Designing a minibinder against a stress-response A/B barrel protein

The target was a stress-response A/B barrel domain-containing protein, or possibly one domain of it, and the binder was a 63-residue miniprotein.

Target sequence: MIYIFNEKRTMIETQTADKGQIQHFVMFWLKPQLTKTEIADFANFFESLKPIKYIKTLSYGLAANTPVRPVTDNSFTYSLTITFANIADHNAYQEDKAHLDAVEKFSKNWYRVVVHDTVIS

Starting binder: MRRRVIFERPAPDRPGYVTQVLLAEHDGRTRYYVGVAPPGAPIEDVAWREITEDEMRAYLRQV

In silico complex, binder last:
């Protein structure tokens, strides 16, 4: 269950959101019938995103085997973290042909996805 | 009928809520819906609006 952060923000958030770096965090649950090889091959989705010029940083990986706690959700298969210099770069990434092509090619492999976008203070 | 949430993100402009896309399968037909609700709300409590497959794919492109 993803906890909804009850974020009541003031006018400060509006200015910060326009100027701040954006952290784009996505959790992917891959279809349970995928083989170990197919799960590993899904990394090609993330690798295909790396050349997109709007990306400041990109990292991805499998859910970690950290100790189970009530507030952790390590049930996903992969997570992806991308940072952008600003909202405009995030939006340009979303419309970039390489991103659209990657989603078209790989979206058949996941059955659930969760997205969080954060303004980095 | 089989139903599952296939996409979720915090709702824009509604703190504490999530936007969710639901896939529903009934009689060999697939339908898609979008809803905004608190996380963990039972599916029957969400005010779902039917969307097209193209609209569903647009949500998936937010990754």
């Amino acid at each position: 269950m993803i906890y909804i952060f009850n974020e009541k923000r003031t006018m400060i958030e509006t200015q910060t959101a326009d100027k701040g770096q954006i952290q784009h965090f996505v959790m992917f649950w891959l279809k349970p019938q995928l083989t170990k090889t197919e799960i590993a091959d899904f990394a090609n989705f993330f690798e295909s995103l790396k050349p997109i010029k709007y990306i400041k940083t990109l990292s991805y990986g499998l859910a970690a085997n950290t100790p189970v706690r009530p507030v952790t959700d390590n049930s996903f298969t992969y997570s992806l973290t991308i940072t952008f210099a600003n909202i405009a770069d995030h939006n340009a990434y979303q419309e970039d042909k390489a991103h659209l092509d990657a989603v078209e090619k790989f979206s058949k492999n996941w059955y659930r996805v969760v997205v969080h976008d954060t303004v980095i203070s | 009928m089989r139903r599952r949430v296939i996409f979720e993100r915090p709702a824009p402009d509604r703190p504490g809520y999530v936007t969710q896309v639901l896939l529903a399968e009934h009689d060999g037909r697939t339908r898609y819906y979008v809803g905004v609700a608190p996380p963990g709300a039972p599916i029957e409590d969400v005010a779902w609006r039917e969307i097209t497959e193209d609209e569903m794919r647009a949500y998936l492109r937010q990754v």

The site combined a target strand, running from Tyr111 to Asp117, with a neighbouring patch of aromatic and aliphatic residues. The binder's first strand paired with the target strand, while its helix and C-terminus lay against the patch.

All structures and binding changes here were computed, and none was measured in the lab. A script chose the mutations, making each variant from the best design so far, the incumbent.

The first variant combined p.Tyr17Phe, in the binder's second strand, with p.Pro38Glu, in a loop. Neither original residue touched the target consistently. Predicted binding strength seemed about level with the incumbent's. The new side chains made no lasting contact either, which probably explains why losing a hydroxyl and adding a charge mattered so little. The starting design stayed.

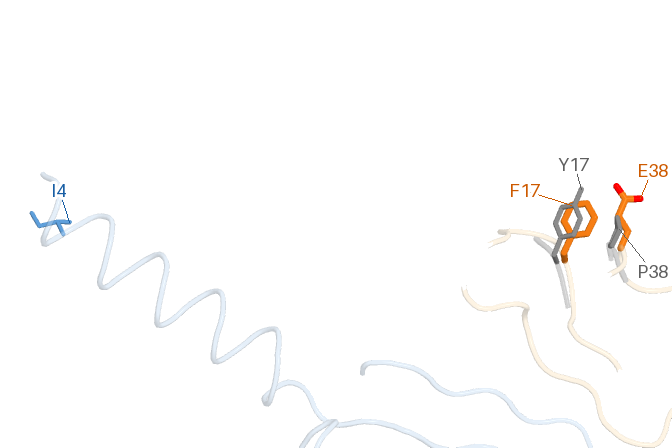
The p.Tyr17Phe and p.Pro38Glu mutations with target Ile4; in the close-ups, old side chains are gray, new ones orange and target residues blue. These views use one predicted model apiece and draw its polar contacts as dashes; some don't hold up in repeat predictions, and the text doesn't count them.

Next came p.Val18Ile and p.Val63Thr. Val18, in the second strand, had no regular target contact. The terminal Val63 nestled against target Val26, Phe28, Trp110 and Val113, and its backbone hydrogen-bonded to His24 and Tyr93. After these mutations, predicted affinity was lower, and the variant was dropped. It could not be placed reliably on the target. A hydroxyl in that greasy pocket was a plausible cause, though neither mutation was tested alone.

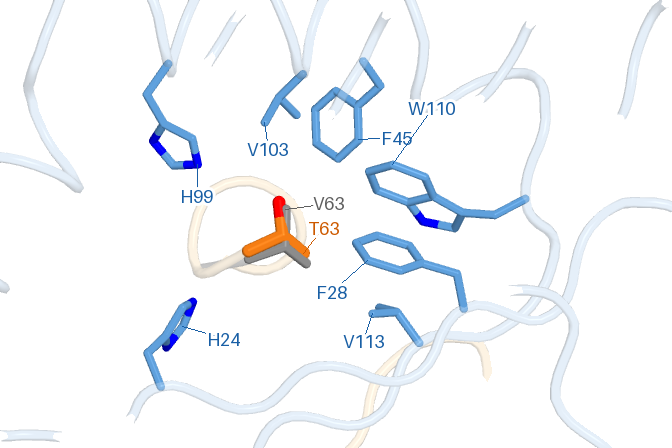
The p.Val63Thr mutation among target His24, Phe28, Phe45, His99, Val103, Trp110 and Val113.

The pair p.Ile6Thr and p.Glu8Phe altered the binder's first strand, where Ile6 formed backbone hydrogen bonds with target Val113, and Glu8 with Val113 and Val115. Modelled engagement likely faded sharply, so the incumbent remained. No dependable binding pose emerged. Side chains can influence how well strands pair, and either mutation might have unsettled the pairing.

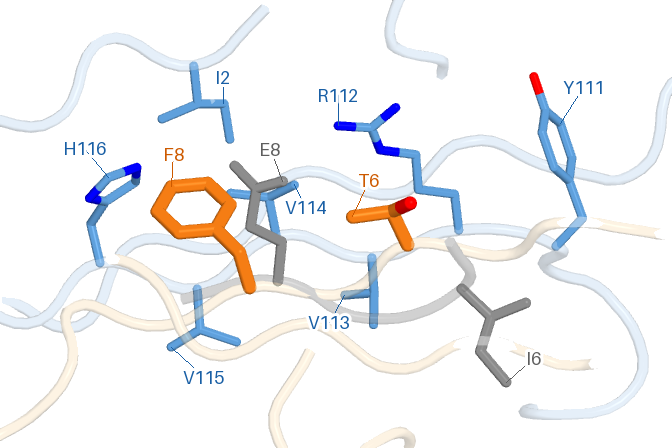
The p.Ile6Thr and p.Glu8Phe variant laid onto the earlier design's pose, with target Ile2 and Tyr111 through His116.

In the binder's helix, p.Arg57Met replaced an arginine that only grazed target Ser107. As a result, predicted affinity increased, and this variant became the incumbent. Met57 brushed both Val103 and Ser107. A flexible, uncharged side chain may have suited the edge of this hydrophobic patch better than a charged one, although the contacts were light.

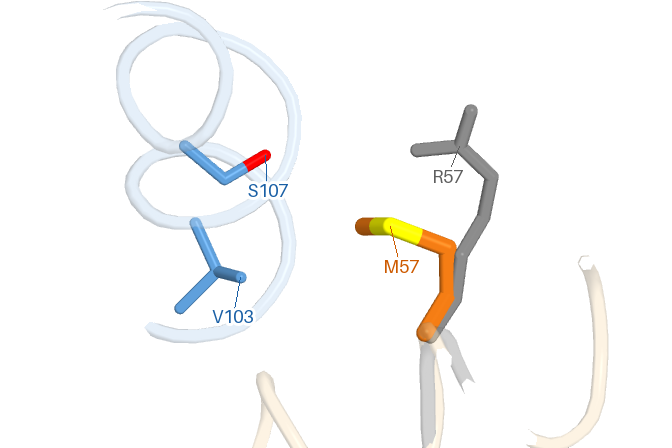
The p.Arg57Met mutation beside target Val103 and Ser107.

With p.Ile6Trp, position 6 changed on its own. In the incumbent, Ile6 rested against target Tyr111 as well as pairing with Val113. Computed binding strength seemed far below the incumbent's, and isoleucine was kept. The variant had no convincing pose. The bulky indole may have been hard to accommodate where a compact, strand-favoring side chain had fitted.

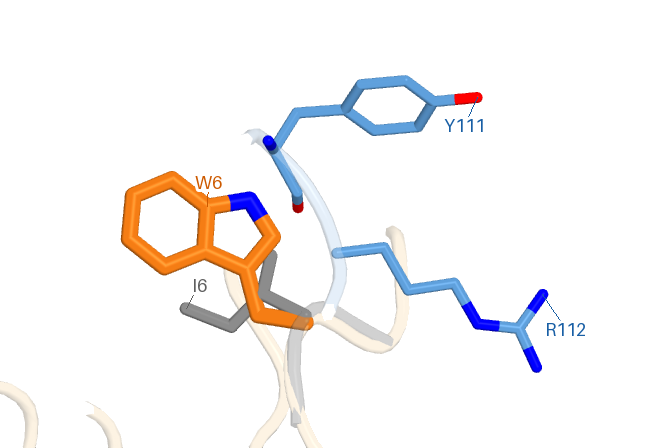
The p.Ile6Trp variant laid onto the earlier design's pose, near target Tyr111 and Arg112.

The mutations p.Leu23Glu, in the second strand, and p.Asp54Glu, in the helix, replaced residues with no stable target contact. After these changes, predicted affinity was higher, and both were carried forward. Neither glutamate engaged the target. Elsewhere, binder Glu8 gained a salt bridge to target Arg112, while binder Arg61 lost a contact with Val103. The benefit was presumably indirect and could not be assigned to either mutation.

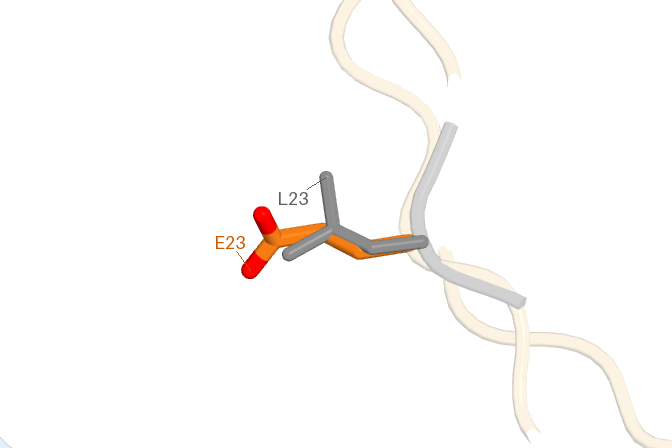
The p.Leu23Glu mutation, with no target residue close enough to be drawn.

The p.Arg61His mutation changed a helix residue that lay against target Leu100. Modelled engagement likely remained about steady, and arginine stayed. His61 touched both Leu100 and Val103, suggesting that a ring could stand in for arginine's long hydrocarbon stem without a clear advantage.

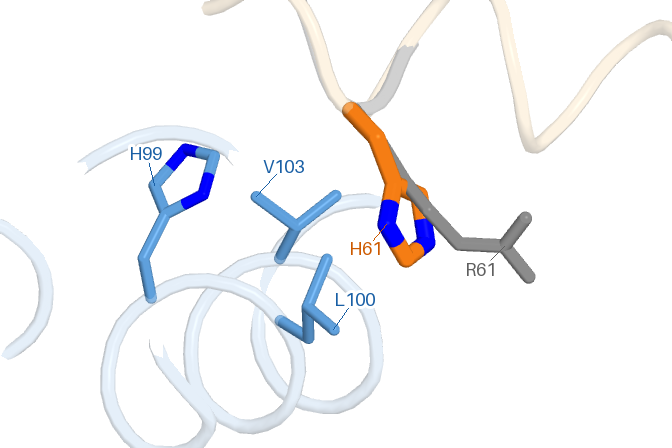
The p.Arg61His mutation near target His99, Leu100 and Val103.

In a binder loop, p.Ala47Asp replaced an alanine that made no sustained contact with the target. As a result, predicted affinity decreased, and the mutation was discarded. Asp47 did not engage the target either, so the contacts left the decline unexplained.

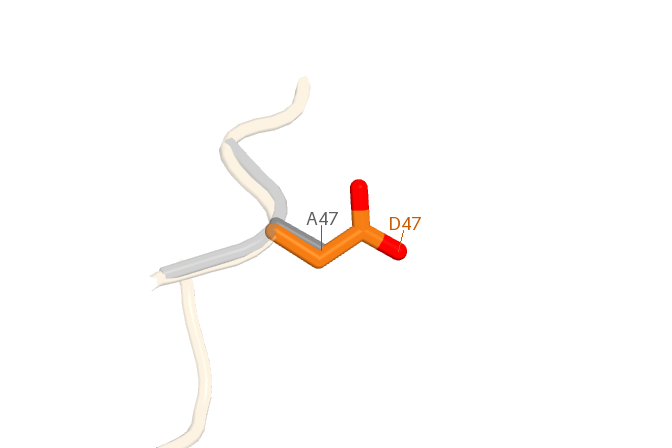
The p.Ala47Asp mutation, with no target residue near enough to appear.

At the end of the helix, p.Gln62Tyr replaced a glutamine involved in a backbone hydrogen bond with target Gln94. Predicted binding strength seemed much lower than the incumbent's, and glutamine was retained. Tyr62 leaned on Gln94 without that bond. Binder Arg61 moved from Leu100 to Val103, and the salt bridge between binder Glu8 and target Arg112 disappeared. The aromatic ring may have disturbed how the helix end sat.

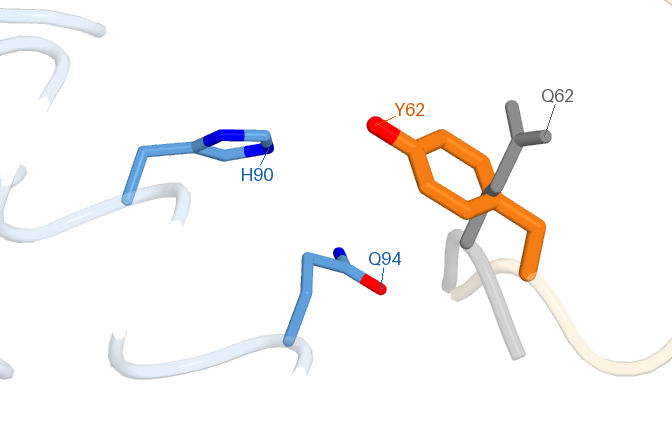
The p.Gln62Tyr mutation beside target His90 and Gln94.

Another variant joined p.Ile6Asp with p.Glu8Phe. Ile6 had touched target Tyr111, Glu8 had formed the salt bridge to Arg112, and both had paired with the target's backbone. After these mutations, computed affinity was far lower, leaving the incumbent in place. Asp6 took over the salt bridge, but Phe8 found no steady partner, and the backbone pairing at both positions vanished. Binder Arg4, Phe7 and Pro10 also lost contacts. A relocated charge pair apparently could not make up for a disrupted strand.

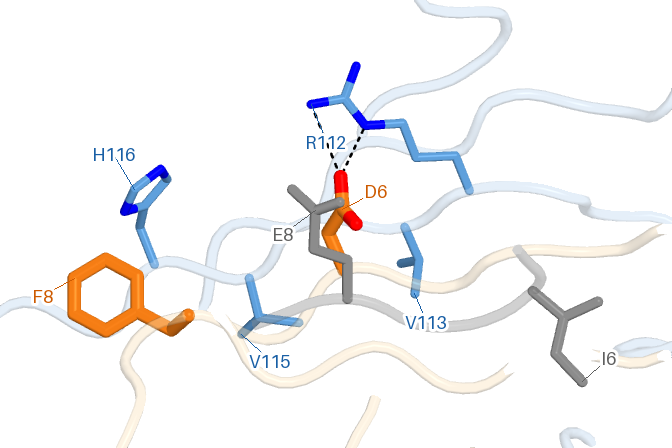
The p.Ile6Asp and p.Glu8Phe mutations, with the old binder laid onto the new pose, beside target Arg112, Val113, Val115 and His116.

The combination of p.Arg4Phe and p.Ile6Gln replaced first-strand residues that both lay against target Tyr111, with Ile6 also bonded to Val113. Modelled engagement likely weakened greatly, and neither mutation was kept. Phe4 still touched Tyr111, and Gln6 made backbone hydrogen bonds to Tyr111 and Val113, but the binder shifted. Its Glu8 lost the pairing with Val113 and Val115, and its Arg9 left Val115. Fresh contacts from the helix and C-terminus did not seem to compensate, and either mutation could have been responsible.

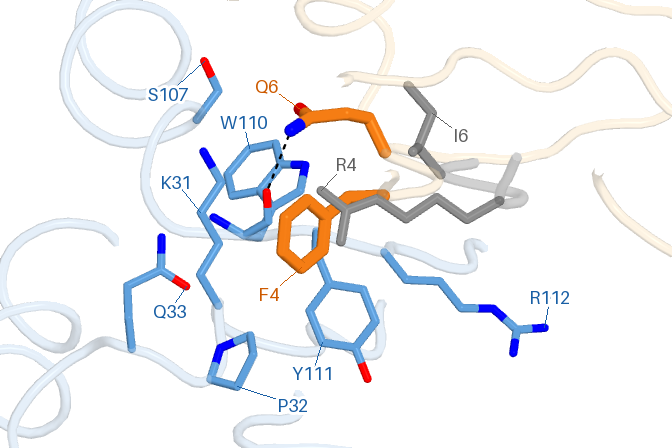
The p.Arg4Phe and p.Ile6Gln mutations with target Lys31, Pro32, Gln33, Ser107, Trp110, Tyr111 and Arg112.

Back in the helix, p.Met57Leu replaced the methionine that lightly touched target Val103, Glu104 and Ser107. As a result, predicted affinity fell steeply, so methionine stayed. Leu57 made no persistent contact. Since arginine had also fared less well here, the position seemed to want both reach and a lack of charge, although such faint contacts hardly explained so large a drop.

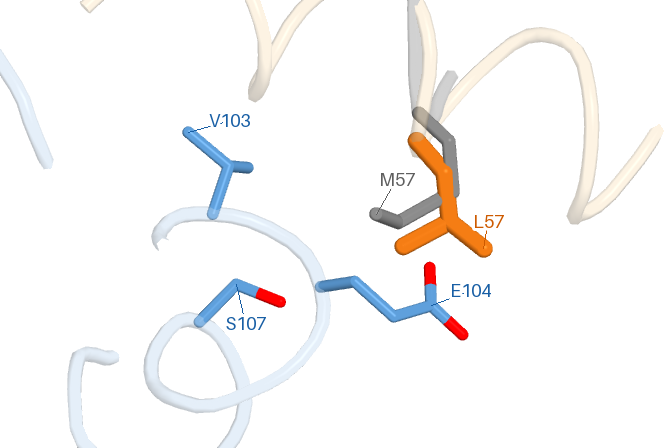
The p.Met57Leu mutation near target Val103, Glu104 and Ser107.

The p.Arg61Ala mutation shortened the helix side chain that rested on target Leu100. Predicted binding strength seemed lower than the incumbent's, and the variant was set aside. Ala61 made a backbone hydrogen bond with His99 but no longer reached Leu100. Together with the histidine result, this suggested that some bulk mattered here more than charge.

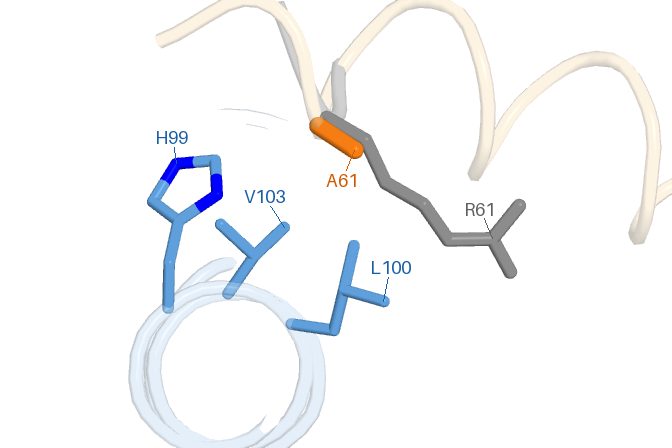
The p.Arg61Ala mutation beside target His99, Leu100 and Val103.

In the first strand, p.Phe7Gln replaced the ring that sat against target Val113. After this mutation, computed affinity was much lower, and phenylalanine was kept. Gln7 still touched Val113, but the strand rearranged. Binder Ile6 lost its hold on Tyr111 and Val113, Glu8 paired with Tyr111, and Arg4 left Tyr111 and approached the like-charged target Lys31. The hydrophobic ring had probably helped keep the strands in register.

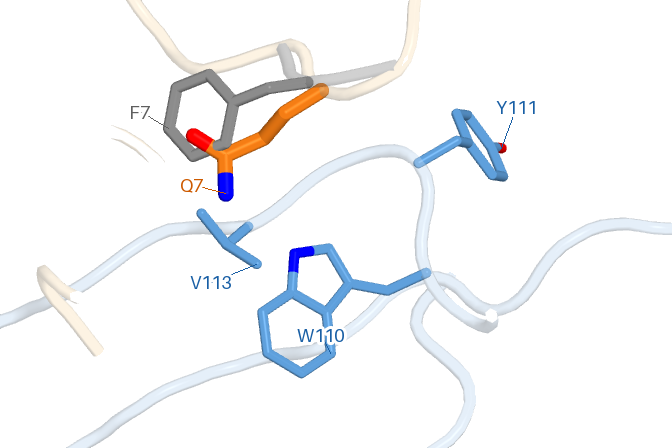
The p.Phe7Gln mutation, with the old binder laid onto the new pose, near target Trp110, Tyr111 and Val113.

The p.Leu60Trp mutation enlarged a helix residue that only skimmed target Val103, Ser107, Trp110 and Val113. Modelled engagement likely intensified greatly, and the variant became the incumbent. Trp60 settled against Ser107, Trp110 and Tyr111. Binder Val5 gained a backbone hydrogen bond with target Arg112, while binder Arg61 let go of Leu100. The broad indole probably filled space beside the target's aromatic residues that leucine had left open.

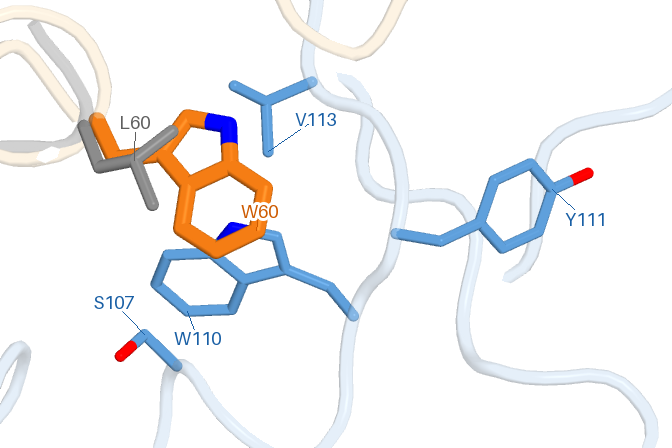
The p.Leu60Trp mutation among target Ser107, Trp110, Tyr111 and Val113.

With p.Ile6His, a polar ring replaced the isoleucine that touched target Tyr111 and paired with Val113. As a result, predicted affinity decreased sharply, and the incumbent stood. His6 kept the backbone pairing but not the Tyr111 contact. Binder Phe7 lost Val113 and Trp60 lost Tyr111, though Arg61 regained Leu100. Every replacement tried at position 6 was either more polar or much bulkier, suggesting that a compact hydrophobic residue organized the surrounding contacts.

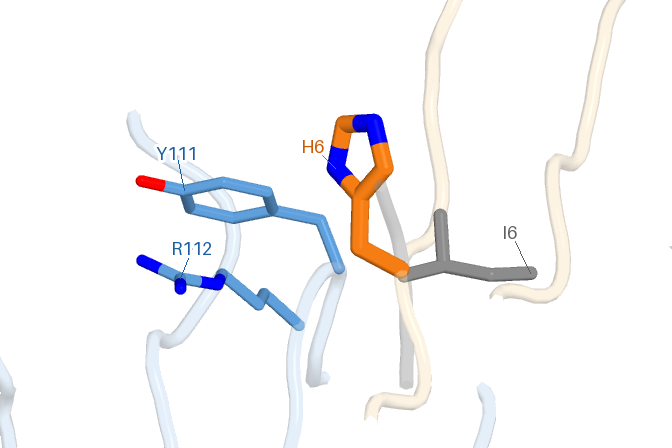
The p.Ile6His mutation beside target Tyr111 and Arg112.

The best design overall carried p.Leu23Glu, p.Asp54Glu, p.Arg57Met and p.Leu60Trp. It was predicted to bind far better than the starting design, with a confidently modelled interface.

Final binder: MRRRVIFERPAPDRPGYVTQVLEAEHDGRTRYYVGVAPPGAPIEDVAWREITEEEMMAYWRQV

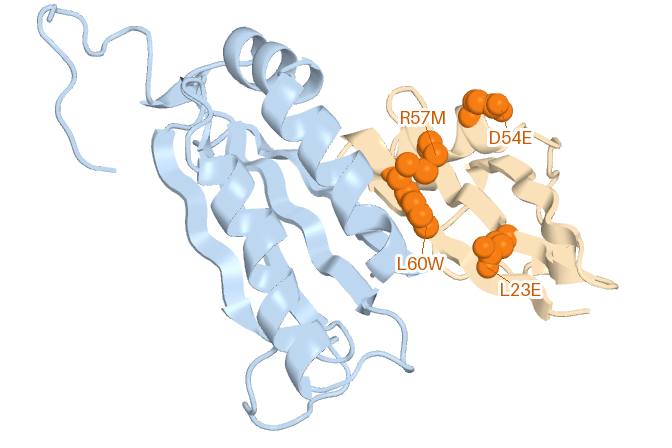
The whole final complex, with the target pale blue, the binder pale orange and side chains that differ from the start as orange spheres.

The predictions favored, first, a binder strand paired in register with target Val113 and Val115. That strand did best with isoleucine at position 6 against Tyr111 and phenylalanine at 7 against Val113. In the final model, binder Glu8 and Arg9 added salt bridges to target Arg112 and Asp117, while Arg4 and Pro10 rested on Tyr111 and His116.

On the binder's helix, the predictions favored a large aromatic side chain at 60, beside target Trp110 and Tyr111, and a long, flexible, uncharged one at 57. Position 61 accepted arginine or histidine. Gln62 hydrogen-bonded to target Gln94, and the terminal Val63 occupied the hydrophobic pocket, where a nonpolar side chain looked the safer choice. The changes to avoid were polar or oversized residues at 6, a polar residue at 7, leucine at 57, alanine at 61, tyrosine at 62 and, for reasons the contacts did not reveal, aspartate at 47.